A strand edge offers backbone hydrogen bonds, aliphatic side chains favor burial, and charged groups need either water or a partner. This site on a universal stress protein from Nocardioides put all three close together, and a 93-residue minibinder had to accommodate them on one surface.

Target sequence: MSAGPIVVGWTPDEFGATALERALAEARRRGLGVVTVNVGRGDALVDERFAHLEALDALEAELADSGVEHEVRQAVVPDVPDVAAEILHVANEVDAALVVLGLRRRSPVGKLLVGSVAQRVIRDARCPVIAVKPAEGPGDRAGDGAGDGTGDGVGG

Starting binder: SLTPLQIYKIARKRLKKALKEAKENGDKESYEQVKESLKVAKKFIKKIENGEVEDTLEASAAAMSEYEKFYMRLAIFIAYYEMGFKEITVPYL

Predicted starting complex, target first:
């Protein structure tokens, strides 16, 4: 059976960028496409997580440069559970092989278990989920496993 | 690579702390979710230590209800998060 594409939950910030980088690396390794899902919550005019024209153009340019088959989907929904539901809906529709999400570096564990998009996607996905944190400050890109060790897990 | 038993024990330890934090903060929803994940982690630690379930993810998944699978995926996530991994892969059980 051929696997479906990789679905990535994406926002126009460092967390979306990290998730997309990881998804593209995996898609290239497996020979799969990527479906990028950008969901705004509440009022799209003020929600920083919903990509407007410039951010969307930048995303499309990055995808075009990747050499990976790609698709972008956008939606605006009322609340956090609906954000996760939209990501899961797309993942189920395309028979995703994998869902990739970005994580905040510093989240209370309780918040990770209640009310987060990641928690709801991890709970309900019908495929594996990769959750990835952005690299730490200056030197982020230099640390392929050789990072100084300070605060990565603790800072999350 | 860690075994399921090791992972569940790490999850149990962090979830106990999270339960205390949720109680102190009056966060009832967090408290209930953490409580359920902790219950599942404790159950499967015991089943593996008793020899009732083999120490593999496949054996654990085969012994879990769908309800337990939901909360075990969260427990696995928390265990890896507590260990400080930058990247966490949560399996489909």
């Amino acid at each position: 059976m051929s696997a479906g594409p990789i679905v990535v939950g994406w926002t126009p910030d460092e967390f979306g960028a990290t998730a997309l980088e990881r998804a593209l690396a995996e898609a290239r390794r497996r020979g799969l496409g990527v479906v990028t899902v950008n969901v705004g919550r509440g009022d799209a005019l003020v929600d920083e997580r919903f990509a407007h024209l410039e951010a969307l153009d930048a995303l499309e340019a990055e995808l075009a440069d990747s050499g990976v088959e790609h698709e972008v989907r956008q939606a605006v929904v009322p609340d956090v559970p609906d954000v996760a539901a939209e990501i899961l809906h797309v993942a189920n529709e395309v028979d995703a092989a994998l869902v990739v999400l970005g994580l905040r570096r510093r989240s209370p564990v309780g918040k990770l278990l209640v009310g987060s998009v990641a928690q709801r996607v991890i709970r309900d996905a019908r495929c594996p989920v990769i959750a990835v944190k952005p690299a730490e400050g200056p030197g982020d890109r230099a640390g392929d496993g050789a990072g100084d060790g300070t605060g990565d897990g603790v800072g999350g | 690579s860690l075994t399921p038993l090791q992972i569940y024990k790490i999850a149990r330890k962090r979830l106990k702390k999270a339960l205390k934090e949720a109680k102190e903060n009056g966060d009832k929803e967090s408290y209930e979710q953490v409580k359920e994940s902790l219950k599942v982690a404790k159950k499967f630690i015991k089943k593996i230590e008793n020899g009732e379930v083999e120490d593999t993810l496949e054996a654990s998944a085969a012994a879990m209800s769908e309800y337990e699978k939901f909360y075990m995926r969260l427990a696995i996530f928390i265990a890896y998060y507590e260990m400080g991994f930058k990247e966490i892969t949560v399996p489909y059980l």

All structures and outcomes were computed rather than measured, with the effect of each sequence change inferred from the predicted interface.

At the start, binder K86, I88 and V90 paired backbone to backbone with target K133, A131 and V129. The binder's fourth helix lay against target L103, L113, Q119, I122 and R123, and its second helix met target V114. Each design was made from, and compared with, the best so far, called the parent sequence. Substitutions always refer to the binder.

E29Y+Y92M replaced a second-helix glutamate lying against target V114 and a loop tyrosine covering target A125, R126 and C127. The pair was predicted to be neutral for binding and was not kept. Binder Y29 met target R120, while M92 covered target R126 through P128, suggesting that this loop could accept a nonaromatic partner.

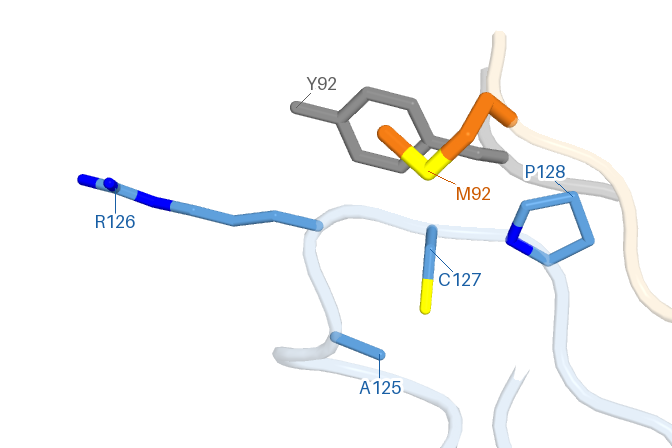
Y92M, with the old side chain in gray, the new one in orange, and target A125, R126, C127 and P128 in blue. Dashes in these pictures mark polar contacts in a single prediction; the discussion ignores those that don't recur across predictions.

S30N+R73Y changed a serine that grazed target V114 and a fourth-helix arginine hydrogen-bonded to the backbone of target I122 and R123. In this variant, predicted binding was far weaker than in the parent sequence. The binder could not be placed reliably. A rigid tyrosine may have fitted poorly against that backbone, but neither substitution was tested alone.

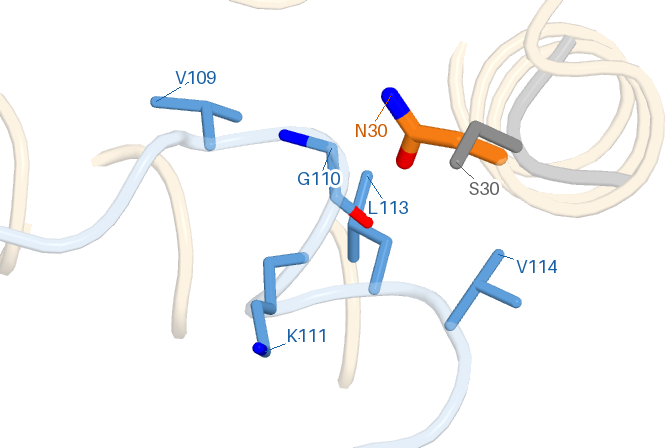
S30N, with the variant laid onto the earlier pose, near target K111, L113 and V114.

R14A+T89E altered a first-helix arginine with no lasting target contact and a strand threonine resting on target I130. Modelled binding was preserved, and the parent sequence stayed. Binder E89 still lay against target I130, so this strand position appeared to tolerate a charge.

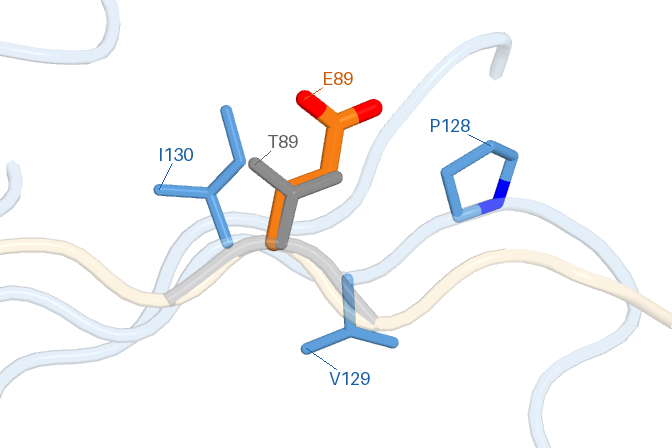
T89E beside target P128, V129 and I130.

L74V+F77I changed two fourth-helix residues, the leucine touching target Q119 and the phenylalanine touching target L103 and I122. The result was predicted to be a much poorer binder than the parent sequence. No dependable arrangement of the complex emerged. Both replacements were smaller and beta-branched, which could have left hydrophobic space unfilled and destabilized the helix.

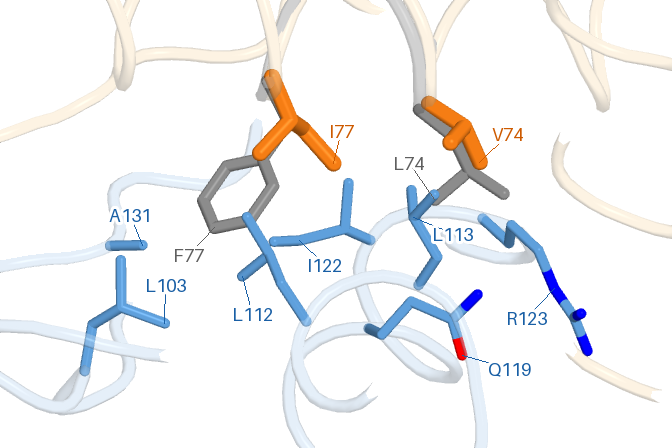
F77I and L74V among target L103, Q119, I122 and R123.

R14S+Y81A replaced the arginine that lacked a steady partner and a fourth-helix tyrosine lying against target K133. The computed consequence for complex formation was a loss. Neither new residue held a target contact, and the binder shifted. Removal of the ring was the likelier cause, since shortening binder R14 had been tolerated before.

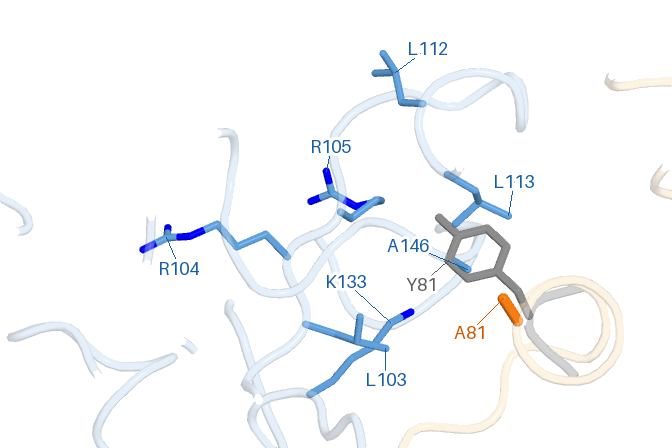
Y81A near target L103, L112, L113 and K133.

E29L+F77Y changed the glutamate against target V114 and the phenylalanine against target L103 and I122. The pair was predicted to be unfavorable for binding. Both new residues kept the same partners, so the contacts did not explain the decline. One possibility was the cost of placing a hydroxyl among aliphatic side chains.

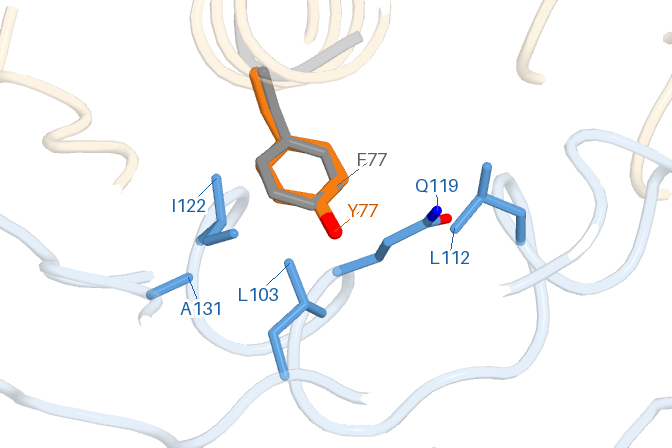
F77Y with target L103, I122 and A131.

A18V+V34I enlarged residues in the first and second helices, neither in steady contact with the target. The modelled association was weaker than in the parent sequence. Binder I34 only brushed target L112, and binder Q33 left target V114. The added bulk may have disturbed packing between the binder's own helices.

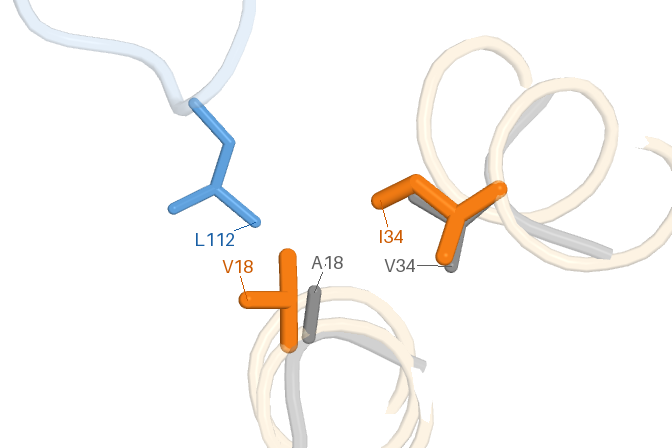
V34I and A18V near target L112, with the old binder laid onto the new pose.

I78M+T89I replaced a fourth-helix isoleucine touching target L113 and the threonine on target I130. Predicted binding was diminished. Binder I89 kept its partner, but M78 only skimmed target L112 and the binder moved. Flexible methionine may have seated the helix less well, though its effect was not isolated.

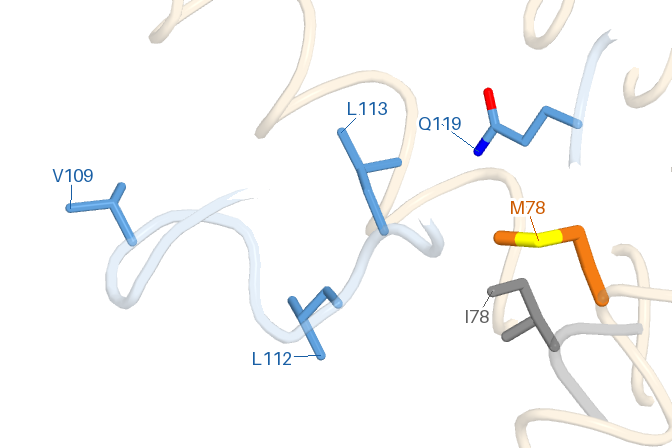
I78M near target V109, L112, L113 and Q119.

A18Q+I78V changed an alanine with no regular target partner and the isoleucine against target L113. Relative to the parent sequence, binding was predicted to be about unchanged, and the pair was dropped. Binder V78 lost contact, whereas Q18 reached target K111 and L112 and hydrogen-bonded to the K111 backbone. One contact with this loop may have compensated for another.

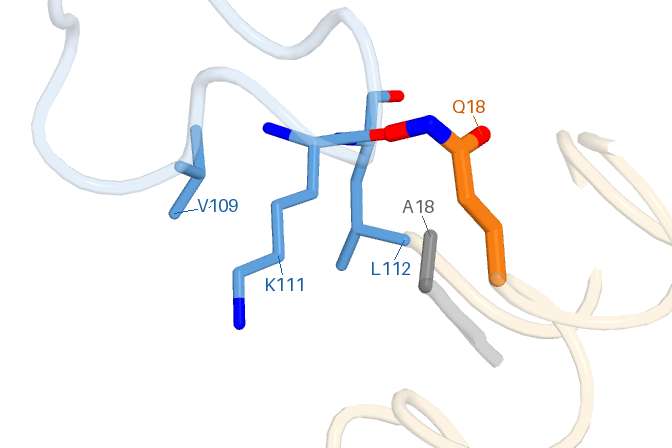
A18Q beside target V109, K111 and L112.

Q33M+I78Y replaced the second-helix glutamine on target V114 and, again, the isoleucine on target L113. The computed result was a large gain in complex formation, and this design became the parent sequence. In a shifted pose, binder M33 lay across target S116, Q119, R120 and R123, while Y78 touched target V114 and Q119 and hydrogen-bonded to the latter. Binder S30 and Y71 added hydrogen bonds to target Q119 and R123, respectively. Long polar side chains have hydrocarbon stems, and the pair probably helped by covering those stems while giving the polar tips partners. Neither substitution could be credited alone.

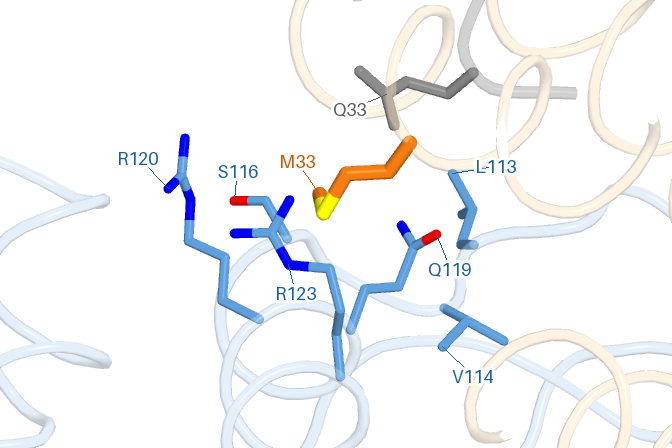
Q33M with target V114, S116, Q119, R120 and R123.

F70K+E82S changed two fourth-helix residues, a phenylalanine against target R123 and a glutamate without a stable target contact. The pair was predicted to be favorable for binding and was carried into the parent sequence. Binder K70 still lay along target R123 and added a salt bridge to target D124, while S82 remained unengaged. Elsewhere, binder R14, E21 and E29 gained contacts with target L112, L113 and S116, respectively, although M33 and Y78 lost some packing. The salt bridge was a plausible cause, but removing the glutamate's charge may also have mattered.

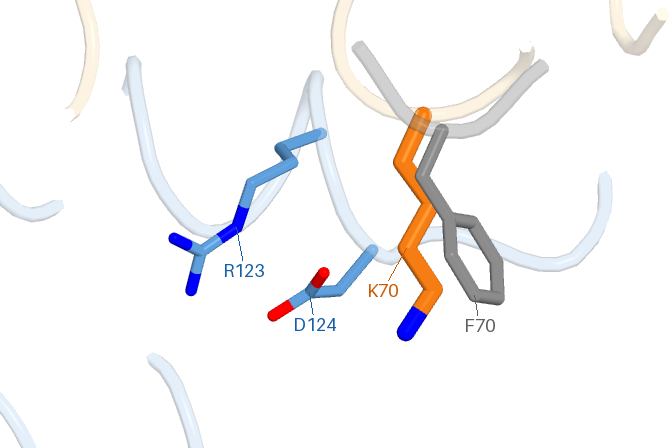
F70K beside target R123 and D124.

R73H+Y92F replaced the arginine bonded to the backbone of target I122 and R123 and the tyrosine now spanning target A125 through P128. Modelled binding was about as strong as in the parent sequence, which was retained. Binder H73 rested on target I122 without those hydrogen bonds, and F92 covered target R126 through P128. The arginine's bonds therefore seemed dispensable in this background.

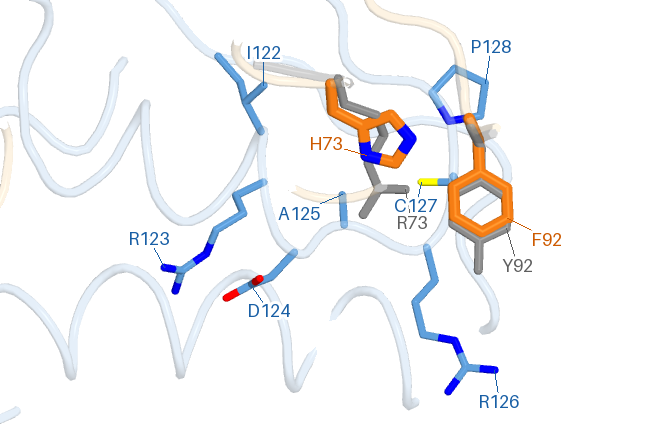
Y92F and R73H along target I122 through P128.

E29D+Y81P changed a glutamate now bonded to target S116 and R120 and a tyrosine now touching target L103, V114 and K133. Predicted binding fell. Binder D29 kept both the hydrogen bond and the salt bridge, but P81 made no lasting contact, and binder Y78 lost its bond to the target V114 backbone. Proline was the likelier cause, as it removed the aromatic ring and tends to disrupt helices.

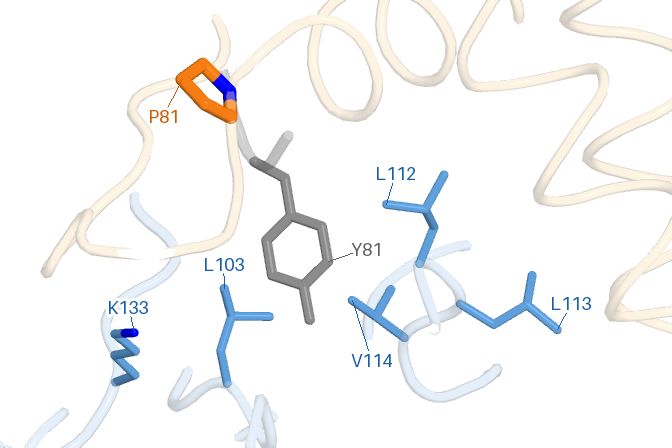
Y81P near target L103, V114 and K133.

A18V+K86W altered an alanine now against target L113 and a loop lysine paired through its backbone with target K133. The pair was predicted to leave binding essentially unchanged and was not adopted. Binder V18 touched target L112 and L113, and W86 kept the pairing while covering target K133 and A135. Hydrogen bonds lost from binder R14 and E29 may have offset the added packing.

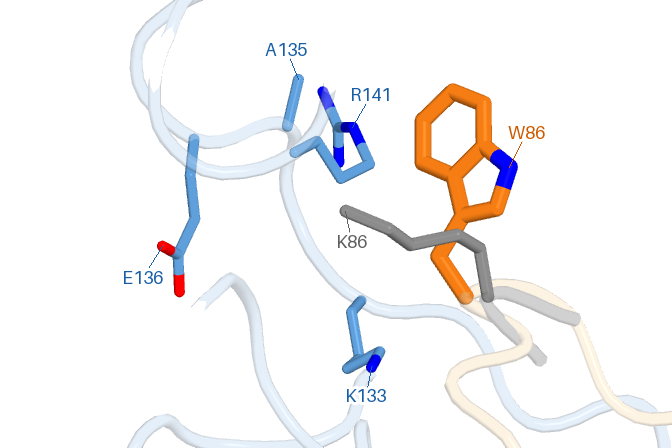
K86W beside target K133, A135 and E136.

K86Y+T89M replaced that same lysine, paired with target K133, and the threonine on target I130. There was no appreciable difference in computed complex formation, so the parent sequence stood. Binder Y86 kept the pairing and lay over target K133 through A135, while M89 stayed on target I130. The backbone apparently mattered more here than the side chains.

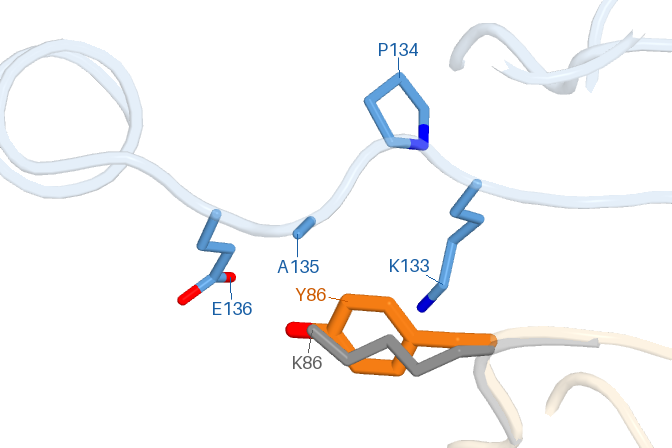
K86Y with target K133, P134, A135 and E136.

R73D+I88W changed the arginine bonded to the backbone of target I122 and R123 and a strand isoleucine paired with target A131. The combination was predicted to be unfavorable for binding. Binder W88 kept its pairing and touched target L103, A131 and K133, but D73 disengaged, and binder L74 and Y81 lost contact with target I122 and K133, respectively. Aspartate probably suited the backbone carbonyls poorly, and tryptophan may also have crowded its neighbors.

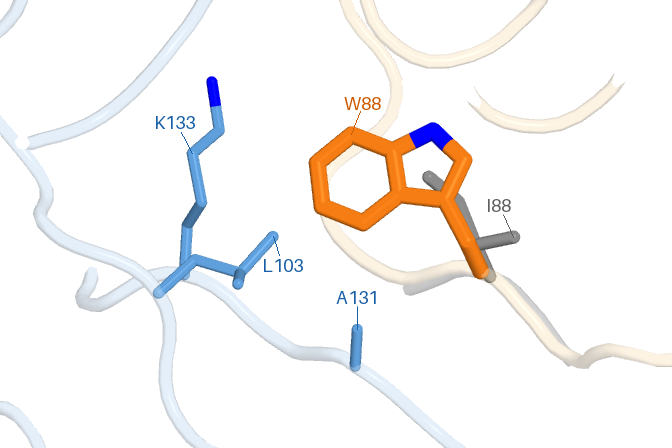
I88W among target L103, A131 and K133.

D27T+S30V replaced a loop aspartate that grazed target L113 and a second-helix serine that touched the same leucine and hydrogen-bonded to target Q119. The expected binding strength roughly matched that of the parent sequence, which stayed in place. Binder T27 had no steady partner, while V30 met target L113 and S116. New packing may have made up for the lost hydrogen bond.

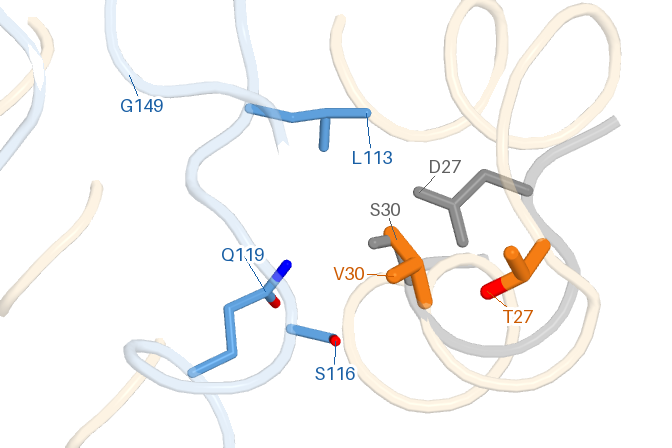
S30V and D27T near target L113, S116 and Q119.

The best design overall carried Q33M+F70K+I78Y+E82S. Its interface was modelled with confidence, and it was predicted to bind far better than the starting binder.

Final binder: SLTPLQIYKIARKRLKKALKEAKENGDKESYEMVKESLKVAKKFIKKIENGEVEDTLEASAAAMSEYEKKYMRLAIFYAYYSMGFKEITVPYL

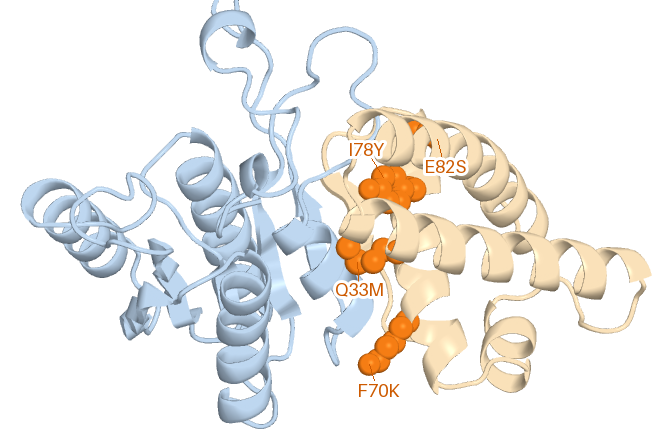
The whole final complex, with the target in pale blue, the binder in pale orange and the side chains that differ from the start as orange spheres.

For this target, the predictions favored a paired strand supported by well-packed helices. Binder positions 86, 88 and 90 supplied the backbone bonds, with E87 forming a salt bridge to target R22. On the fourth helix, the preferred side chains were leucine at 74 and aromatic rings at 77 and 81, which together covered target L103, V114 and I122. Flexible, nonpolar methionine at binder position 33, combined with a hydrogen-bonding tyrosine at 78, suited the surface around target Q119. Lysine at 70, introduced with serine at 82, complemented target D124.

Binder positions 86, 89 and 92 accepted varied side chains, and 73 accepted histidine as well as arginine. With the caution that every substitution came in a pair, the predictions argued against tyrosine or aspartate at 73, smaller beta-branched residues at 74 and 77, a hydroxyl at 77, methionine at 78, added bulk at 18 and 34 together, and loss of the aromatic ring at 81.